The target was a HyaD/HybD family hydrogenase maturation endopeptidase from Campylobacterales. Its binding site consisted of an exposed strand edge, the loop following that strand, and one face of a neighbouring helix.

Target sequence: MNILILGIGNILFQDEGMGAHFVHYLDEKYEFNSEKNSVSIVDGGTLAQRLIPLIVKFDKLIVVDCIDALNSKPGDVYFFDFDNMPNSIDWQGSAHEVEMLQTLNMIQMNGDLPQTQVLGIIPKRVADDTTFELSEEIINATPTMEHTIINYLKQLNIDVKVINNDITITQIAQVSYKREIKNDPKI

Starting sequence of the 64-residue minibinder: MRYVFVPVNKDGHILHFIIPVLSDSEDPSELEVDPEELEEFVKKQFPEVYEQYTIEELIKLVKQ

Co-folded model of the target and the binder:
């Protein structure tokens, strides 16, 4: 089973970058090994439609992205099968990124969408402040997001090894401008 | 079949996961749950939640 962990987000816009930051955090902190399975970690940025040729090559997709949900609070974490997405979820793109939901629906209509889990996080909205730091709510949600995806991978018989226990999501966000992706397959 | 979110608190962190329900009501107190289907779903999809919560506790969370 070939598994893709795909982070979606715009790192220039505070919490909206969390999907991208989180997958880099996982890639820095962990090594994933299995005899029968593979794990690829990709920062997809904001251009989800360019990722269709990549996505269709995998047996399972885990999307990490900011979402909205009825009666939610910033920092709330959601984990669900895309095929079972409740009506209370609002997953919309911004004016400067392609909407991930629209991209997944296009792949699904063609019959090519792998089984897809969504790891969703509710961002904090900020005023016209020019500060581009992650909110406290998003930082504090990182352990929940991490525990959720690591347990899911272990249920899939993926061996998970901590290789860097000193990394934080804040450190990842601070250097996000200059990152290289270890497992970035050519698209 | 319809799915609704249920919040579970683990070590001060709240995770929202889905549970199958039998009704279309927007009122949580009117939602119907088949306990046997719920148990099998949670046991398969969310083993950690299955170990942490009884099915009766999960049904109460759905109806909040």
């Amino acid at each position: 089973m070939n598994i893709l962990i795909l982070g979606i987000g715009n790192i220039l816009f505070q919490d909206e970058g969390m999907g991208a930051h989180f997958v880099h955090y996982l890639d820095e902190k962990y090594e994933f090994n299995s005899e029968k399975n593979s794990v690829s970690i990709v920062d997809g940025g904001t251009l989800a439609q360019r990722l269709i040729p990549l996505i269709v090559k995998f047996d399972k997709l885990i999307v990490v992205d900011c979402i909205d949900a009825l009666n939610s609070k910033p920092g709330d974490v959601y984990f669900f099968d895309f095929d079972n997405m409740p009506n209370s979820i609002d997953w919309q793109g911004s004016a400067h990124e392609v909407e991930m939901l629209q991209t997944l629906n296009m792949i699904q209509m063609n019959g090519d969408l792998p089984q897809t889990q969504v790891l969703g996080i509710i961002p904090k909205r900020v005023a016209d402040d020019t500060t581009f730091e992650l909110s406290e709510e998003i930082i504090n949600a990182t352990p929940t997001m991490e525990h959720t995806i690591i347990n899911y991978l272990k249920q899939l018989n993926i061996d998970v090894k901590v290789i860097n226990n000193d990394i934080t999501i804040t450190q990842i966000a601070q250097v996000s401008y200059k990152r290289e992706i270890k497992n970035d397959p050519k698209i | 079949m319809r799915y609704v979110f249920v919040p579970v608190n683990k070590d001060g962190h709240i995770l929202h996961f889905i549970i199958p329900v039998l009704s279309d009501s927007e009122d949580p107190s009117e939602l119907e749950v088949d306990p046997e289907e719920l148990e099998e779903f949670v046991k398969k999809q969310f083993p950690e939640v299955y170990e942490q919560y009884t099915i009766e506790e999960l049904i109460k969370l759905v109806k909040q």

Every structure and outcome described here was computed, and none was measured.

In the starting model, the binder's second strand paired with the target's strand through backbone hydrogen bonds from binder His16 to target Val77 and Phe79, while binder Leu15 rested on that same valine. Binder Tyr3, Phe5 and Ile18 covered a patch formed by target Tyr78, Phe80, Asn84, Pro86 and Ile89, and binder Phe46 lay against target Phe79. Binder Pro47 and Glu48 met the target helix at Gln155 and Asn151, respectively. Each variant was built on the incumbent, the best design up to that point, and compared with it.

Binder Glu48 to His lowered the predicted affinity, and the starting design remained the incumbent. The glutamate had hydrogen-bonded to target Asn151, whereas the variant could not be placed reliably on the target. A carboxylate is a good acceptor for an amide NH, and histidine may have been a poorer partner.

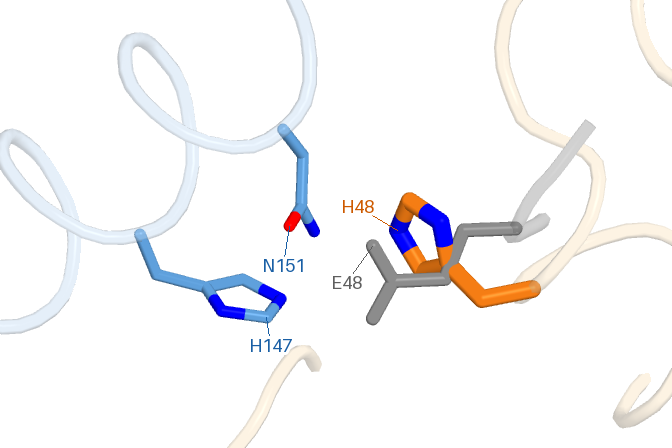
Binder Glu48 to His, overlaid on the earlier design's pose near target His147 and Asn151, with the old side chain gray, the new one orange and target residues blue. The close-ups each come from a single predicted structure, whose polar contacts are dashed; a bond that most other predictions lack is treated as absent in the text.

Ile14 to Ser together with His16 to Tyr was predicted to be tolerated, without displacing the incumbent. Binder Ile14 had only grazed target Val77, and serine formed a backbone hydrogen bond with it. Binder Tyr16 lay against target Asp76 and Tyr78 and preserved the strand pairing, though it no longer packed against target Val77. Because strands pair through main-chain atoms, such bonds can survive a change of side chain.

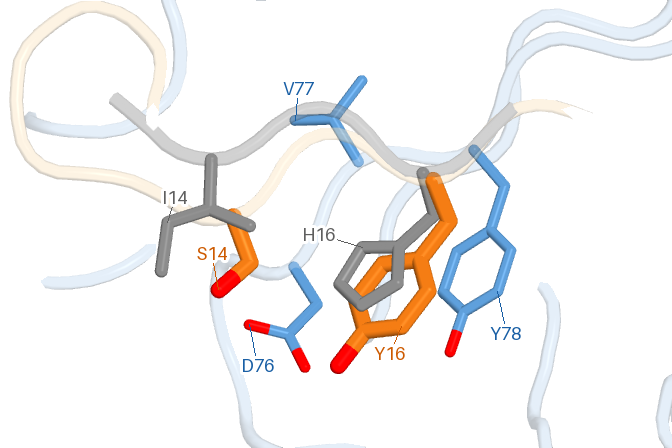
Binder His16 to Tyr and Ile14 to Ser beside target Asp76, Val77 and Tyr78.

With Ile14 to Lys and Phe17 to Ile, the modelled interaction got much stronger, and this variant became the incumbent. Both second-strand positions had only marginal contacts before and after, with the lysine near target Asp76, Val77 and Thr144 and the isoleucine near target Phe79. The gains appeared at their neighbours: binder His13 met target His147, binder Leu15 reached target Phe79, and binder His16 added a hydrogen bond to the backbone of target Val77. The strand may have seated better, perhaps helped by a positive charge near the aspartate, but neither substitution could be credited alone.

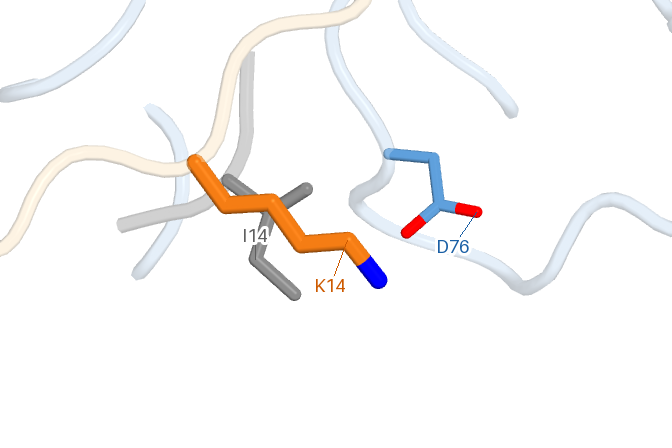
Binder Ile14 to Lys near target Asp76.

His13 to Lys with Ile17 to His was predicted to be severely damaging. Binder His13 had nestled against target Pro143, Thr144 and His147, hydrogen-bonding to the threonine, while binder Ile17 had hardly met the target. The variant had no dependable binding geometry. Losing the ring's fit on the helix was a plausible cause, although a more polar residue at binder position 17 could also have unsettled the fold.

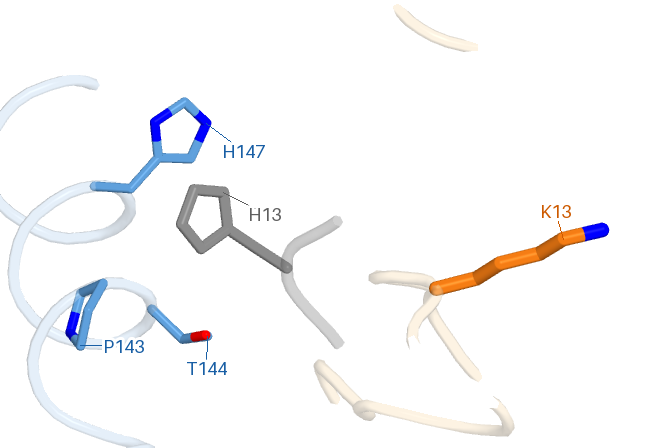
Binder His13 to Lys, overlaid on the earlier design's pose at target Pro143, Thr144 and His147.

Lys10 to Phe combined with Leu15 to Ala left predicted affinity far lower. Binder Leu15 had bridged the target's strand and helix at Val77, Phe79 and Thr148, a surface that alanine only skimmed, and binder His13 lost its hydrogen bond to target Thr144. The new phenylalanine settled on target His147 and Thr148, and binder Glu48 gained a hydrogen bond to that histidine. These additions apparently could not replace the leucine's nonpolar bulk.

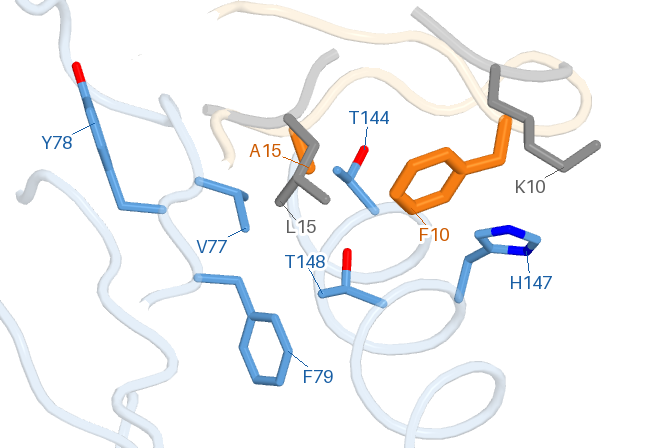
Binder Leu15 to Ala and Lys10 to Phe among target Val77, Phe79, Thr144, His147 and Thr148.

His16 to Thr left the modelled interaction about as strong as before and was not carried forward. Threonine retained the strand pairing and the contact with target Tyr78, but gave up histidine's packing against target Asp76 and its extra bond to target Val77. In possible compensation, binder Lys14 formed a salt bridge with target Asp76, and binder Asp11 hydrogen-bonded to target His147.

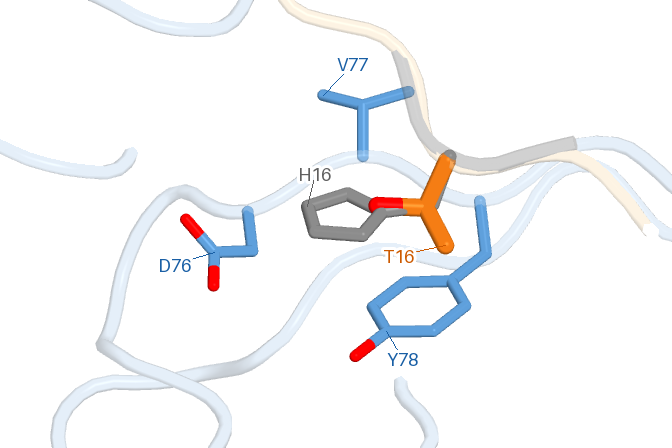
Binder His16 to Thr alongside target Asp76, Val77 and Tyr78.

Leu15 to Phe plus Glu48 to Asp made little difference to predicted affinity, so the incumbent stood. Phenylalanine still covered target Val77 and Thr148, though not Phe79. The shorter acid hydrogen-bonded to target Gln155 in place of Asn151, and binder Lys10 and Asp11 engaged target His147. Each substitution conserved its position's chemical character, which probably explained the tolerance.

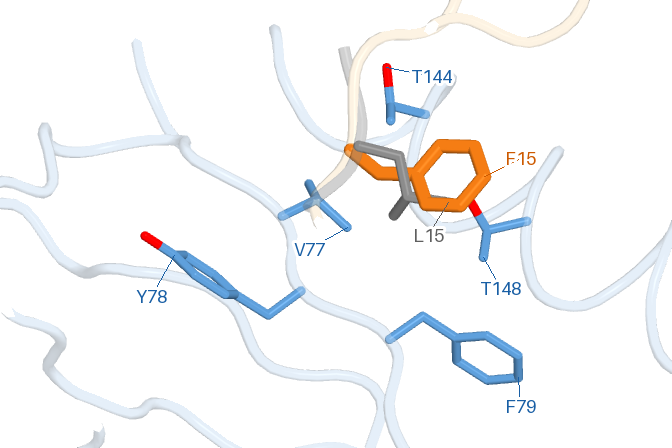
Binder Leu15 to Phe facing target Val77, Tyr78, Phe79, Thr144 and Thr148.

Phe5 to Lys and Pro47 to Thr together made the modelled interaction much weaker. Binder Phe5 had occupied the hydrophobic patch of target Tyr78, Phe80, Pro86 and Ile89. Lysine hydrogen-bonded to target Tyr78 and the backbone of target Leu70, but retained only the tyrosine from that patch. Binder Thr47 also had less contact with target Gln155 than proline had. The new polar bonds seemed poor compensation for bringing a charge to a nonpolar surface.

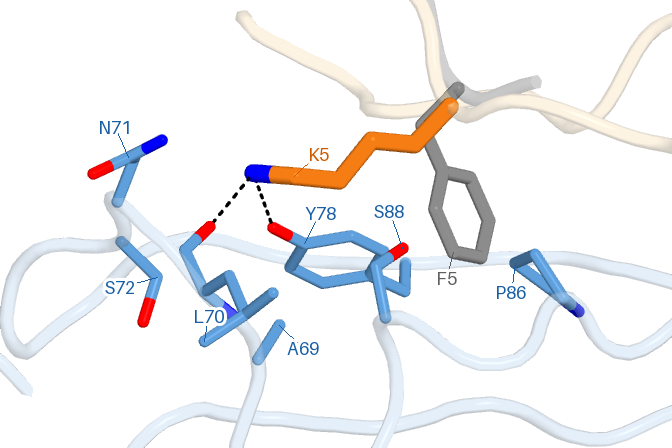
Binder Phe5 to Lys with target Leu70, Tyr78, Pro86 and their neighbours.

Phe5 to Met, on its own, gave lower predicted affinity. Methionine touched the same target residues as phenylalanine, and binder Asp11 even gained a hydrogen bond to target His147, so the contacts did not explain the decline. One possibility was that a flexible chain cost more to hold in place than a ring.

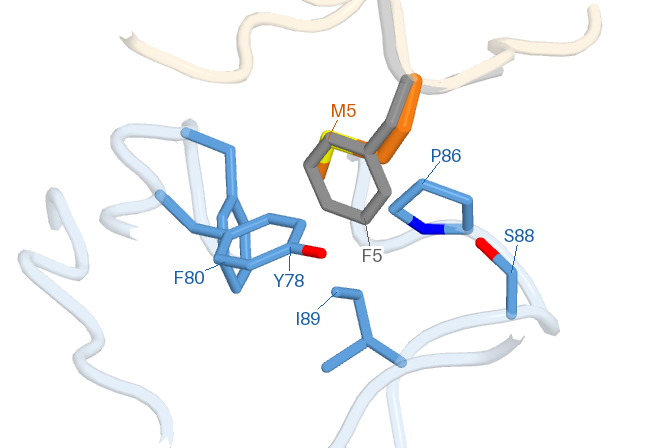
Binder Phe5 to Met amid target Tyr78, Phe80, Pro86, Ser88 and Ile89.

The variant carrying Tyr3 to Ile and His16 to Tyr had much lower predicted affinity. Binder Tyr3 had hydrogen-bonded to target Asn84, which an isoleucine side chain cannot do. Isoleucine instead lay on target Pro86, while binder Phe5 and Ile18 lost hold of that proline. Binder Asp11 and Phe41 picked up contacts, and binder Tyr16 maintained the strand pairing. Since that tyrosine had been tolerated in another background, suspicion fell mainly on binder position 3.

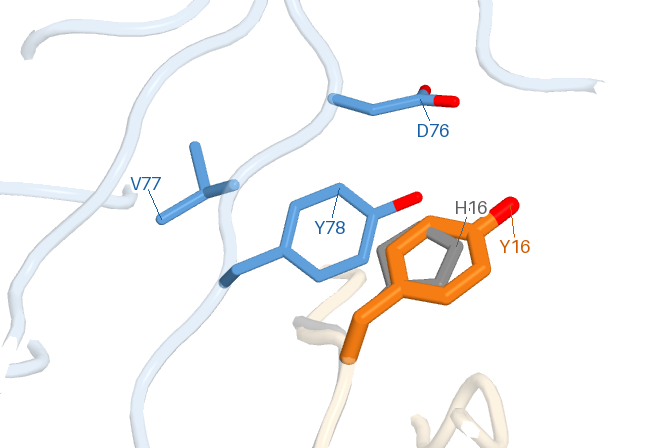
Binder His16 to Tyr next to target Asp76, Val77 and Tyr78.

His13 to Lys paired with Ile19 to Lys sharply weakened the modelled interaction. No convincing bound arrangement emerged, leaving no evident replacement for the histidine's contacts on the target helix. Binder Ile19 had made no consistent contact with the target, but may have supported the binder's own fold. Lysine at binder position 13 had now appeared in two poor variants, though never in isolation.

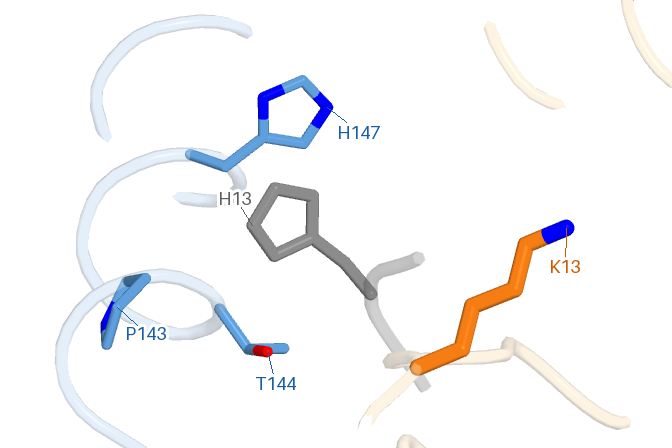
Binder His13 to Lys, superimposed on the earlier design's pose beside target Pro143, Thr144 and His147.

Leu15 to Phe with Glu48 to Arg was predicted to be highly damaging. The leucine had covered target Val77, Phe79 and Thr148 and the glutamate had bonded to target Asn151, but the variant's placement was too uncertain to assign contacts. The same phenylalanine had been tolerated alongside binder Asp48, making the long, positively charged arginine the likelier cause.

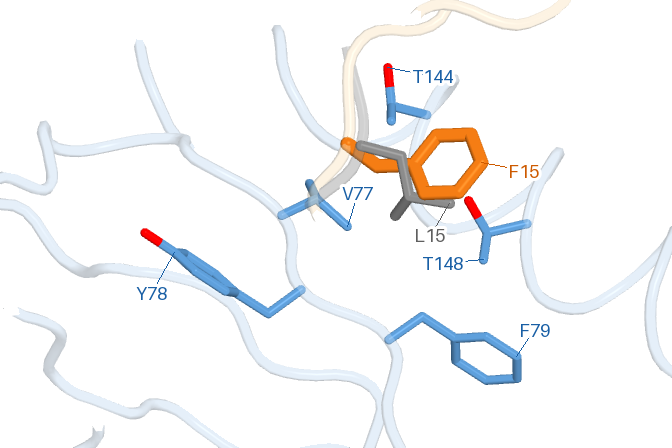
Binder Leu15 to Phe near target Val77, Tyr78, Phe79, Thr144 and Thr148.

His13 to Leu with Phe41 to His was predicted to be roughly neutral, and the incumbent was retained. Leucine covered target Pro143, Thr144 and His147 without the histidine's hydrogen bond, suggesting that filling this surface mattered more than bonding to it. Binder position 41 lost its faint contact with target Asn84. Meanwhile, binder Leu15 traded target Phe79 for Thr144, and binder Glu48 hydrogen-bonded to target His147.

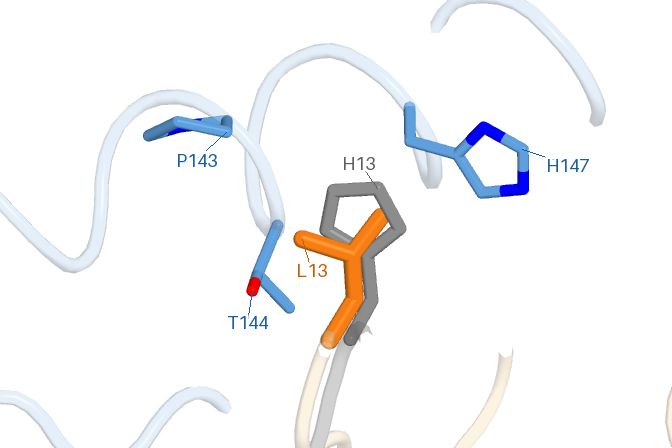
Binder His13 to Leu against target Pro143, Thr144 and His147.

Phe46 to Tyr was predicted to be advantageous and gave the new incumbent. In the previous incumbent, this loop residue had only brushed target Phe79. Tyrosine packed against it and hydrogen-bonded to its backbone, while binder Asp11 came to rest on target His147. The added hydroxyl probably anchored the ring by satisfying an available main-chain group.

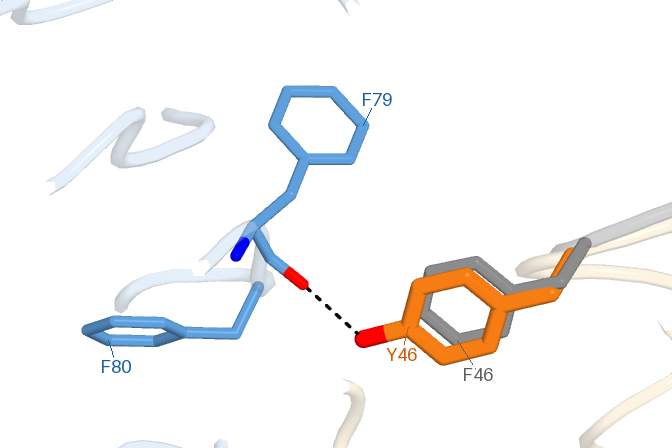
Binder Phe46 to Tyr beside target Phe79 and Phe80.

With Leu15 to Ala and His16 to Ile, the modelled interaction got far weaker. These neighbours had supplied the central packing and strand pairing at target Val77 and Phe79, and no reliable complex was obtained without them. The result echoed the earlier alanine at binder position 15, though isoleucine may have contributed.

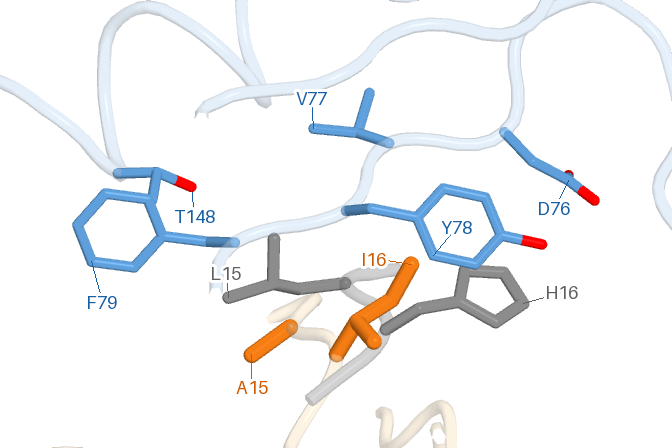
Binder His16 to Ile and Leu15 to Ala, overlaid on the earlier design's pose by target Asp76, Val77, Tyr78, Phe79 and Thr148.

Leu15 to Asp plus Pro47 to Lys brought a steep fall in predicted affinity. The variant found no well-defined position on the target. Burying a carboxylate in the leucine's largely nonpolar seat would be expected to cost heavily, and replacing the proline against target Gln155 may have added to the damage.

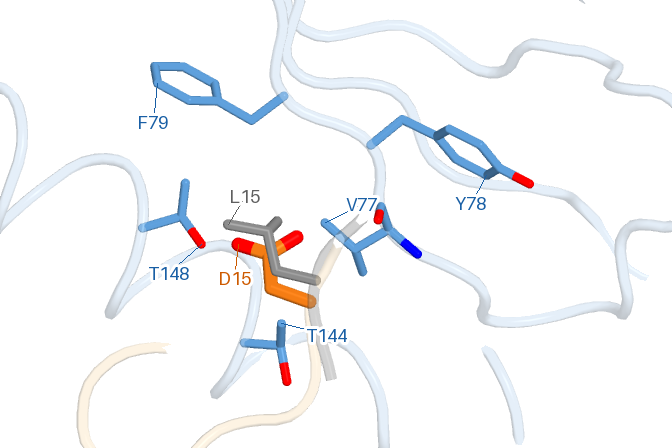
Binder Leu15 to Asp, superimposed on the earlier design's pose among target Val77, Tyr78, Phe79, Thr144 and Thr148.

For Phe5 to Pro with Ile18 to Ala, predicted affinity was higher, and both substitutions were carried forward. Proline kept target Tyr78 and Pro86 but released Phe80 and Ile89, while alanine also lost target Phe80, remaining on Asn84 and Pro86. Binder Tyr3 newly reached target Pro86, and binder Phe41 settled against target Asn84. The smaller side chains may have let the binder approach the target loop more closely, although their separate effects were unknown.

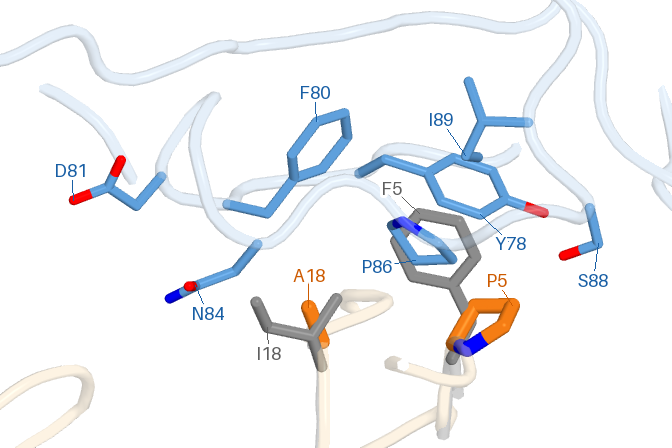
Binder Phe5 to Pro and Ile18 to Ala facing target Tyr78, Phe80, Asn84, Pro86 and Ile89.

Lys10 to Leu together with His16 to Phe strengthened the modelled interaction, and this variant replaced the incumbent. Phenylalanine preserved the strand pairing and the contacts with target Asp76 and Tyr78, exchanging histidine's extra hydrogen bond for packing against target Val77. Binder Leu10, like the lysine, only skirted target His147, whose hydrogen-bonding partner switched from binder Asp11 to Glu48. Broader nonpolar coverage of the strand may have helped, but the gain belonged to the pair.

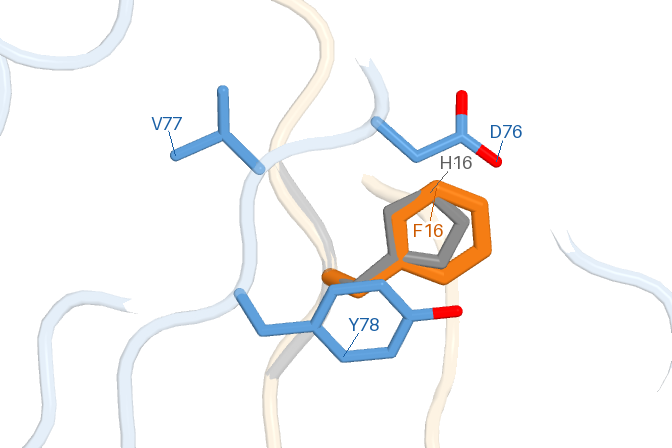
Binder His16 to Phe alongside target Asp76, Val77 and Tyr78.

That variant was the best overall, with a confidently modelled interface and far higher predicted affinity than the start. It carried Phe5 to Pro, Lys10 to Leu, Ile14 to Lys, His16 to Phe, Phe17 to Ile, Ile18 to Ala and Phe46 to Tyr.

Final sequence: MRYVPVPVNLDGHKLFIAIPVLSDSEDPSELEVDPEELEEFVKKQYPEVYEQYTIEELIKLVKQ

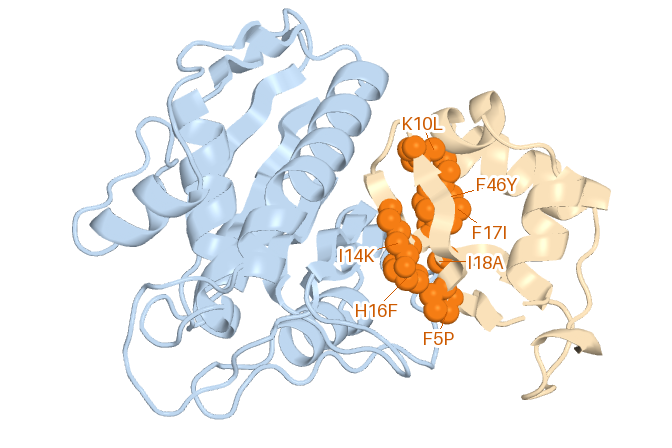
The whole final complex, with the target pale blue, the binder pale orange and side chains that differ from the start as orange spheres.

Overall, the predictions favored a binder strand paired with target Val77 and Phe79. Binder position 16 accepted several side chains, with phenylalanine in the best design, while position 15 called for a bulky hydrophobe between the target's strand and helix. Against that helix, the models preferred histidine or leucine at binder position 13 and an acid at 48, with Pro47 retained. They also favored binder Tyr3 and Tyr46, hydrogen-bonding to target Asn84 and the Phe79 backbone, respectively. Binder Lys14 with Ile17, and the compact Pro5 with Ala18, were supported only as pairs. The binder choices to avoid, mostly inferred from double substitutions, were alanine or aspartate at 15, lysine at 13, lysine or methionine at 5, isoleucine at 3, and histidine or arginine at 48.